The target is the intervening sequence protein of Candidatus Roizmanbacteria, or possibly one domain of it.

Target: MIRSFRDLEIYNVSFNLMIIIHKEVIKFPLIEKNDLISQMRRASKSIPVNIAEGWAKRVHEKEFKKHLGSALGSANEMEVHLETAKALNYLNKSMSDNLIIKYQRLGGKISNLIKRWKT

Starting design: MELTEDQKKLLEAAKKLLEEYKKSDKVGEAIGALIMIRYYIGLLDPVESPIEEFIKEVDEVIDEKLDEEVEKLIKNE

Structure prediction before any mutation:
């Protein structure tokens, strides 16, 4: 039963993105340790966690959608953080644009699941 | 609100698993398992301190394992 959220595309995509983000933020200046770095670590982790917790509660439609809504919000936060990192030259344009697109696609998939989920 | 005896047993088992994954060198597997532990404990619906405190501990260990995974990835660069 628990292994089923590990089969979700949105979980696996968000998990892999979380790992990439945690790797990339170590390159940022130490002045960001308690600011942009901390925010990006938190937001990127929040997505797979909320997907897994929501999946556990999926028979209760409102609870599942509430957690997926939180995951979607965190994906939107990551887009803003990545734009910020790009603007500050912490990430090159190619890397940041690629990650922004991936979070946008992830957000779209989460949004579609919210819209279509019925119990 | 106090935990039931069954909830206390579940929490103690989860704490034991947390300590095991804290020591694991299979970091990707450990992170996935720690998310699973957080999810199971999240099925307990407490505003009570022991569950909230445990979830914070799990989140801290997830962060530690993420740091370990990043260190491994740097080694490959």
């Amino acid at each position: 039963m628990i292994r089923s959220f590990r089969d979700l595309e949105i979980y696996n995509v968000s998990f892999n993105l979380m790992i990439i983000i945690h790797k990339e933020v170590i390159k940022f200046p130490l002045i960001e340790k308690n600011d942009l770095i901390s925010q990006m670590r938190r937001a990127s982790k929040s997505i797979p966690v909320n997907i897994a917790e929501g999946w556990a509660k999926r028979v209760h439609e409102k609870e599942f959608k509430k957690h997926l809504g939180s995951a979607l919000g965190s994906a939107n936060e990551m887009e803003v953080h990545l734009e910020t990192a790009k603007a500050l030259n912490y990430l090159n344009k190619s890397m940041s644009d690629n990650l922004i697109i991936k979070y946008q696609r992830l957000g779209g998939k989460i949004s579609n699941l919210i819209k279509r989920w019925k119990t | 609100m106090e935990l039931t005896e069954d909830q206390k047993k579940l929490l103690e088992a989860a704490k034991k698993l947390l300590e095991e994954y804290k020591k694991s060198d299979k970091v990707g597997e450990a992170i996935g398992a720690l998310i699973m532990i957080r999810y199971y404990i999240g099925l307990l619906d407490p505003v009570e301190s022991p569950i909230e405190e445990f979830i914070k501990e799990v989140d801290e260990v997830i962060d530690e394992k993420l740091d370990e995974e990043v260190e491994k990835l740097i080694k490959n660069e």

The starting design is a helical, 77-residue minibinder with no reliable predicted placement on the target. All structures and binding effects here are computed, not measured. Each step makes substitutions in the current lead, the best binder so far, and is judged against it.

## Step 1

Problem: Does I35A/D63E/E69H impair binding to the target?

Solution: Yes, predicted binding is impaired. I35A shortens a hydrophobic side chain in helix 2, while the other substitutions alter acidic residues in helix 3. Neither design docks convincingly, so contacts cannot explain the loss.

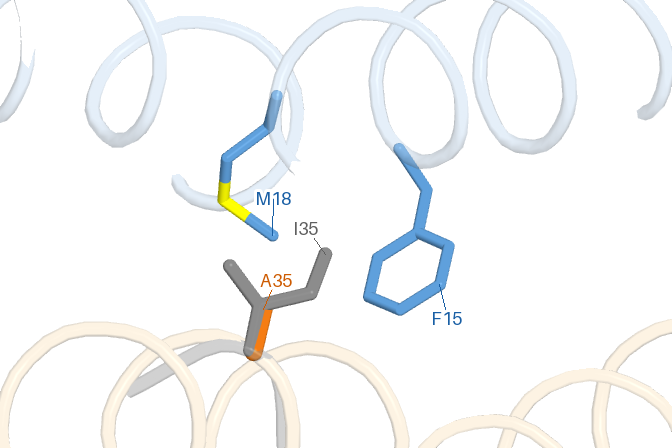
I35A near target F15 and M18, with the earlier binder overlaid on the new pose: old side chain gray, new orange, target residues blue. Throughout, dashed lines are the polar contacts of just the one model drawn; a bond that most other predictions lack is treated as absent in the text.

## Step 2

Problem: Before ordering Y39S/V70E/E77D, should we expect it to hurt binding?

Solution: Yes, predicted binding suffers. Helix 2 loses an aromatic ring, helix 3 gains a charge and the terminal acid shortens. Placement stays uncertain, leaving the cause unclear.

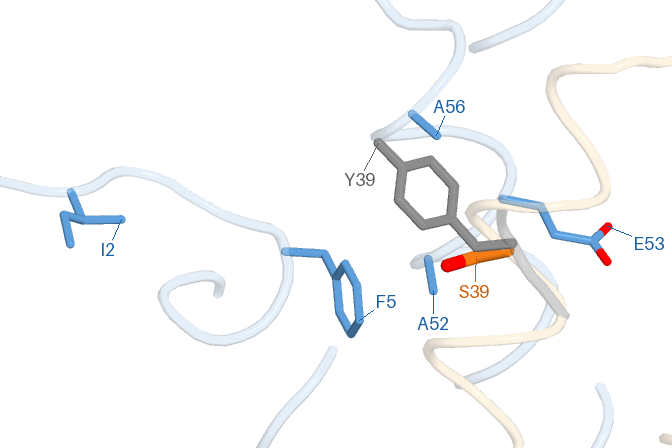
Y39S near target F5, A52, E53 and A56.

## Step 3

Problem: Does I35F weaken or strengthen the association?

Solution: It greatly strengthens the predicted association and becomes the current lead. The binder now has a defined position, with F35 on helix 2 against target Y11, P48 and V49. The larger ring plausibly anchors it in this hydrophobic patch.

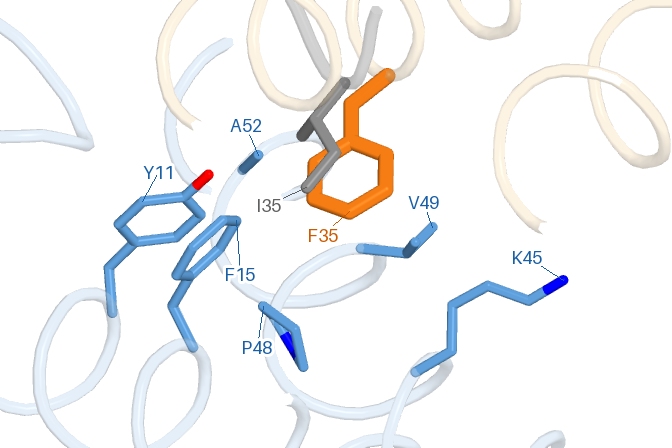
I35F among target Y11, F15, P48 and V49.

## Step 4

Problem: Does G28W impair binding?

Solution: Yes, severely, in the prediction. G28, on helix 2, only grazes target F15, and with tryptophan there the docking becomes unreliable. The rigid double ring may be too bulky.

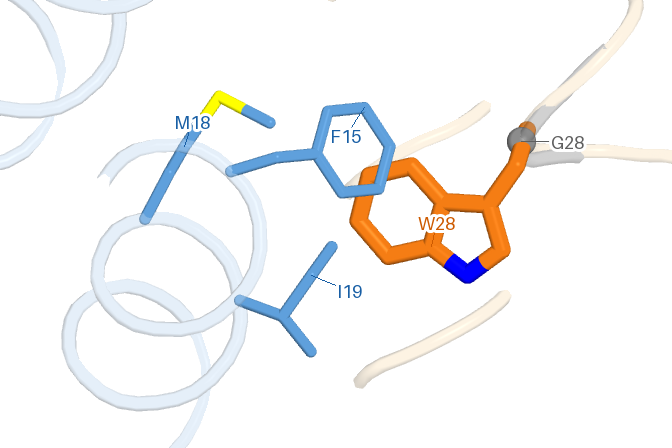
G28W overlaid on the earlier pose, near target F15, M18 and I19.

## Step 5

Problem: Would ordering I31A/L66Y/E77K mean accepting poorer binding?

Solution: Yes, predicted binding suffers badly, and the placement dissolves. In the lead, I31 meets target F15, L66 meets target M18 and H22, and E77 forms a salt bridge with target K23. Lost hydrophobic surface, added bulk or charge reversal could each be responsible.

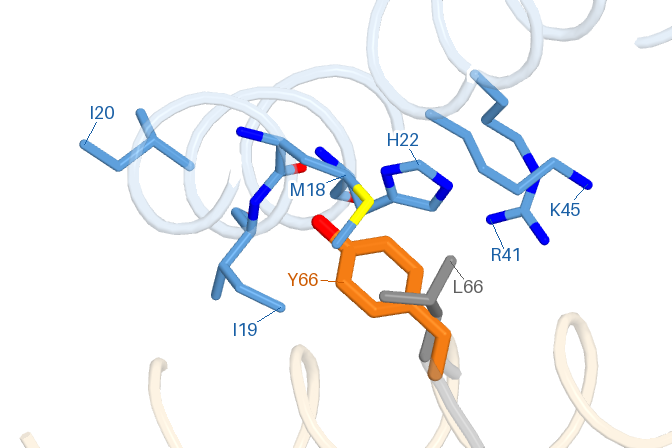
L66Y overlaid on the earlier pose, near target M18 and H22.

## Step 6

Problem: Does G32K weaken or strengthen the association?

Solution: It sharply weakens the predicted association. G32, on helix 2, lies just within reach of target F5, R6 and Y11; the variant has no dependable placement. Lysine probably crowds this approach and may repel the target's arginine.

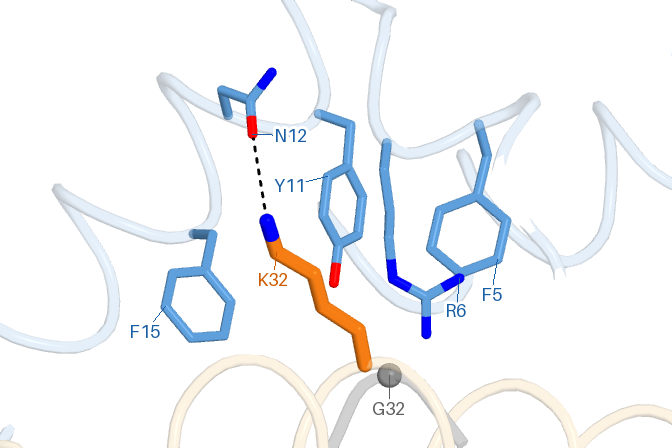
G32K near target F5, R6 and Y11.

## Step 7

Problem: Does A33T impair binding?

Solution: Yes, modelled binding is impaired. A33 brushes target R6, whereas T33 makes no lasting contact. The binder shifts, and its V70 leaves target I26. Threonine's branched side chain may suit helix 2 less well.

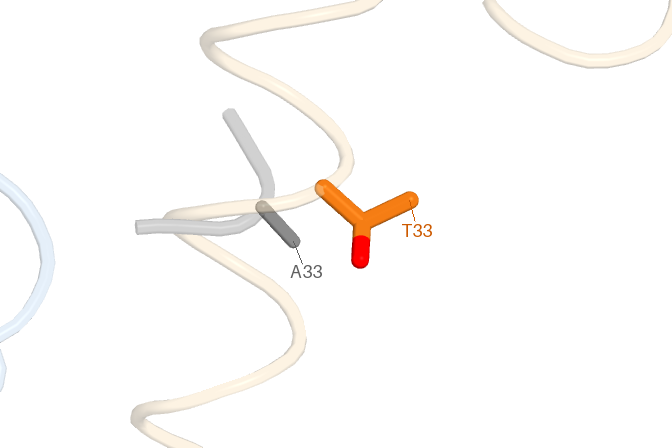
A33T, with the earlier binder overlaid on the new pose and no target residue close enough to draw.

## Step 8

Problem: Before D59E goes on the order sheet, is it expected to hurt binding?

Solution: Yes, predicted binding suffers greatly. D59, on helix 3, has no consistent partner. E59 hydrogen-bonds to target N98 and forms a salt bridge with target K102, but in a different binding arrangement. New contacts need not mean a better interface.

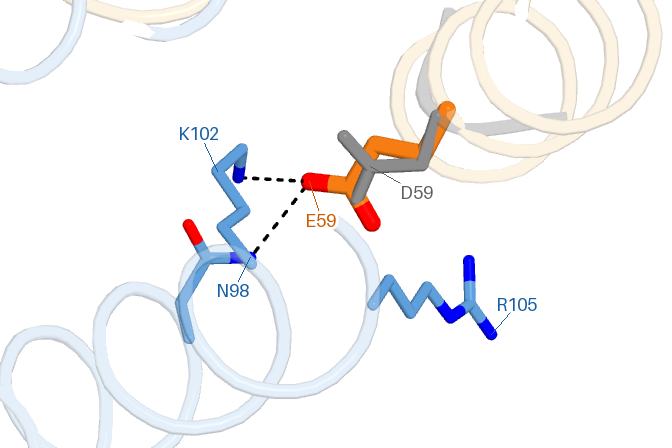
D59E near target N98, K102 and R105, with the earlier binder overlaid on the new pose.

## Step 9

Problem: Does E29K/G32W/L66F/V70D weaken or strengthen the association?

Solution: It greatly weakens the predicted association, leaving no clear docking. E29 and G32 skirt target R6 in the lead, L66 meets target M18 and H22, and V70 meets target H22, K23 and I26. Crowding at 32 or 66 and unsuitable charges at 29 or 70 are all possible causes.

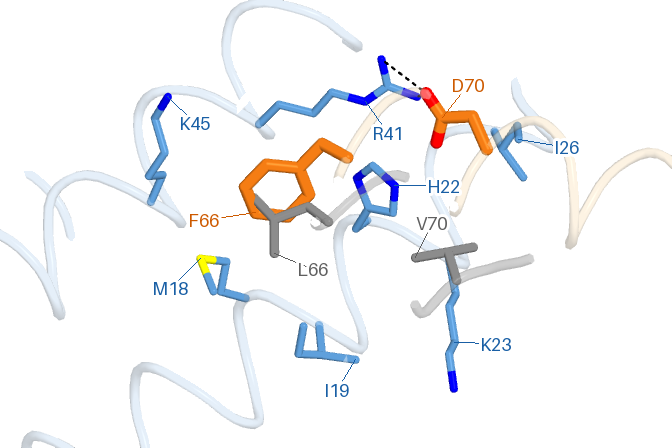
L66F/V70D near target M18, H22, K23 and I26.

## Step 10

Problem: Does A30T/D63S/V70I impair binding?

Solution: Yes, heavily, in the model, and the position becomes uncertain. A30 has no regular partner, but serine cannot reproduce D63's salt bridge with target K45, and isoleucine may overfill V70's site. Their effects cannot be separated.

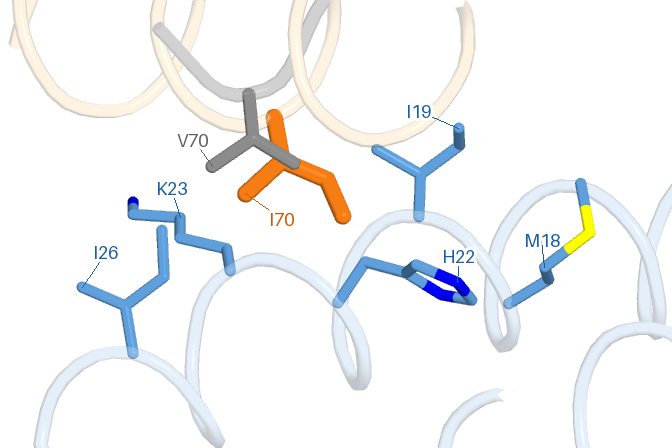
V70I overlaid on the earlier pose, near target H22, K23 and I26.

## Step 11

Problem: Should someone ordering F35Y expect it to hurt binding?

Solution: Yes, predicted binding suffers badly. One added hydroxyl unsettles the whole placement. The patch formed by target Y11, P48 and V49 may lack room or a hydrogen-bond partner for it.

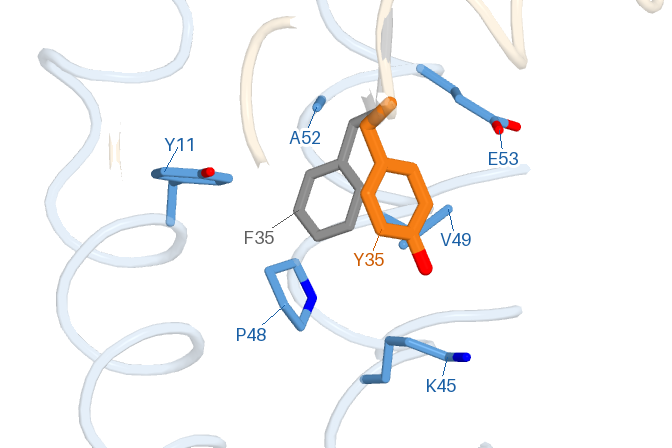
F35Y overlaid on the earlier pose, near target Y11, P48 and V49.

## Step 12

Problem: Does G32E/D67E/V70I/E77Q weaken or strengthen the association?

Solution: It markedly weakens the predicted association, and docking is again unreliable. Positions 32 and 70 grow, the acid paired with target R41 lengthens, and the charge paired with target K23 disappears. Lysine, tryptophan and glutamate at 32 all accompany losses, suggesting a size limit, though only lysine is tested alone.

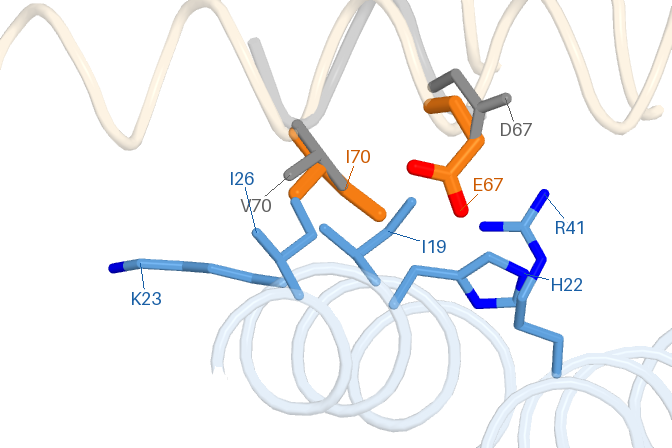
V70I/D67E overlaid on the earlier pose, near target H22, I26 and R41.

## Step 13

Problem: Does G28L/M36Q/Y39A/E69Y impair binding?

Solution: No, it improves predicted binding and becomes the current lead. L28 rests against target F15. Q36 keeps methionine's contact with target F5, loses A52 and adds a hydrogen bond to R6. A39 meets target A52 and E53, where tyrosine reached E53, A56 and K57. Y69 retains contact with target I19.

Elsewhere, the binder's G32 backbone hydrogen-bonds to target R6, and F35 reaches target F15 and M18. Helix 2 may be seated more closely, but no single substitution can take the credit.

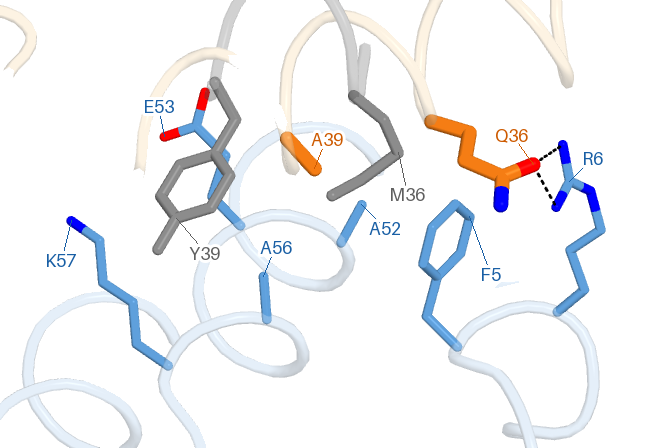
Y39A/M36Q near target F5, R6, A52 and E53.

## Step 14

Problem: Before ordering L28K, should we expect it to hurt binding?

Solution: No, it is predicted to help, and it is carried forward. Both side chains lie against target F15, so contacts do not explain the gain. Lysine's flexible carbon chain may cover the ring while its charge stays in water.

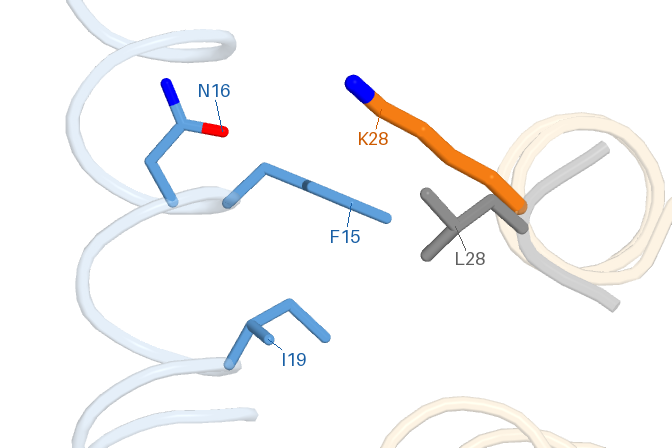
L28K near target F15, N16 and I19.

## Step 15

Problem: Does K28I/I31T/D67N weaken or strengthen the association?

Solution: It greatly weakens the predicted association. I28 adds target I19 to its F15 contact, and T31 still meets F15 but is more polar. N67 reduces the salt bridge with target R41 to a hydrogen bond, and contacts around target K23 and I26 rearrange. The lost charge pair is one plausible cause.

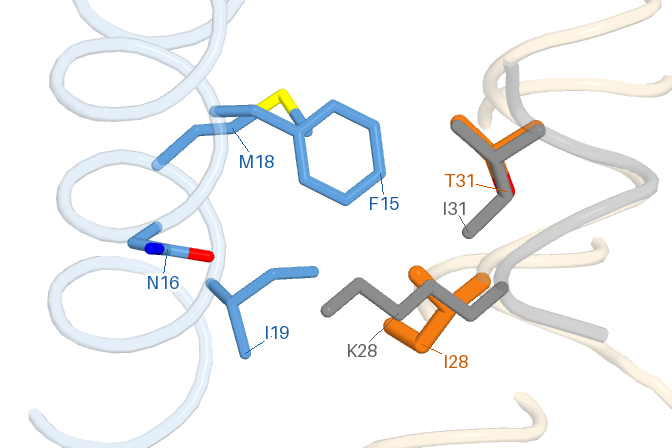
K28I/I31T near target F15 and I19.

## Step 16

Problem: Does F35I/G42A/I62M impair binding?

Solution: No, it improves predicted binding and becomes the current lead. I35 keeps target F5, Y11, F15, P48 and V49 but gives up M18 and K45. M62 lies against target K45 and V49, where isoleucine only skimmed K45. A42 gains target E53 as the binder's A39 releases it, and the binder's Y40 leaves target A56. The added contacts may compensate for the smaller residue at 35.

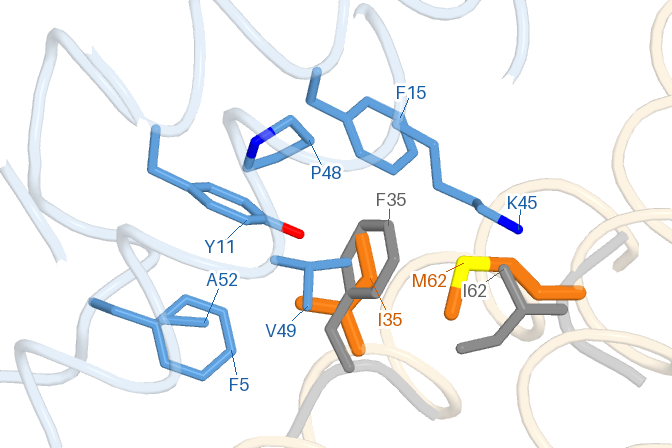
F35I/I62M near target Y11, K45, P48 and V49.

## Step 17

Problem: Would ordering V70L mean accepting poorer binding?

Solution: Yes, predicted binding suffers greatly. Leucine keeps target H22 and K23 but loses I26. The binder's L66 leaves target M18, and E77 loses its salt bridge with target K23, despite a new backbone hydrogen bond from D63 to target R41. Leucine's shape probably disturbs how helix 3 sits.

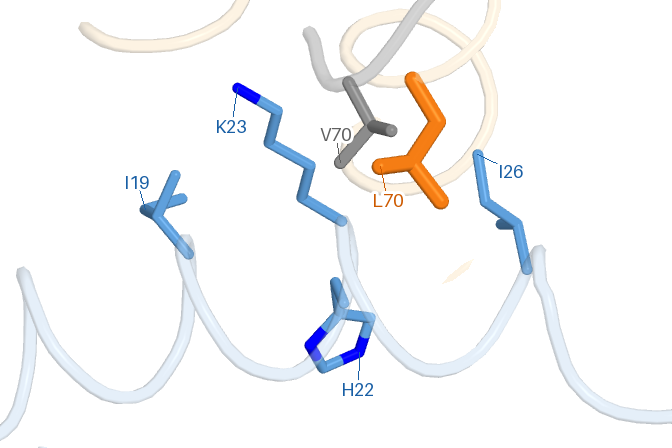
V70L near target H22, K23 and I26.

## What the predictions favor

The best design comes from step 16. It carries G28K/M36Q/Y39A/G42A/I62M/E69Y, with isoleucine restored at 35, and has a confidently modelled interface and far better predicted binding than the start.

Final design: MELTEDQKKLLEAAKKLLEEYKKSDKVKEAIGALIQIRAYIALLDPVESPIEEFIKEVDEVMDEKLDEYVEKLIKNE

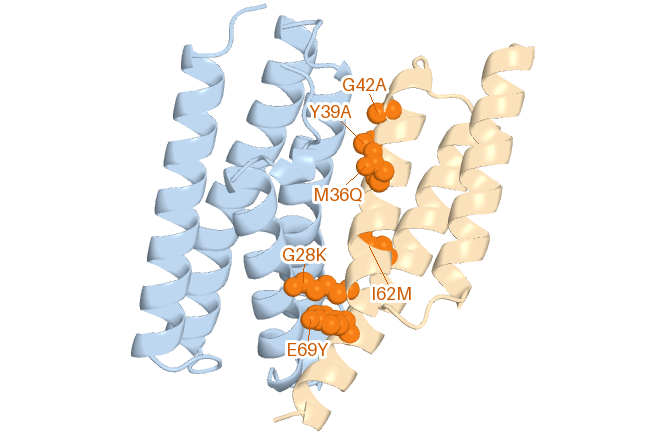
The final complex, with the target pale blue, the binder pale orange and side chains differing from the start as orange spheres.

On binder helix 2, the predictions favor a hydroxyl-free hydrophobic residue at 35 against target F5, Y11, F15, P48 and V49: phenylalanine first establishes the fit, and isoleucine serves in the later setting. K28 and I31 cover target F15, Q36 and the G32 backbone hydrogen-bond to target R6, and R38 pairs with target E53. Small alanines at 39 and 42 face target A52 and E53.

On binder helix 3, they favor M62, L66, Y69, V70 and I74 along the target's helical surface, with compact valine at 70 meeting target H22, K23 and I26. The binder's acidic D63, D67 and terminal E77 pair with target K45, R41 and K23, respectively, though none is tested alone.

They argue against tryptophan at 28, large side chains at 32, threonine at 33, tyrosine at 35, glutamate at 59 and leucine at 70, and more tentatively against removing those salt bridges.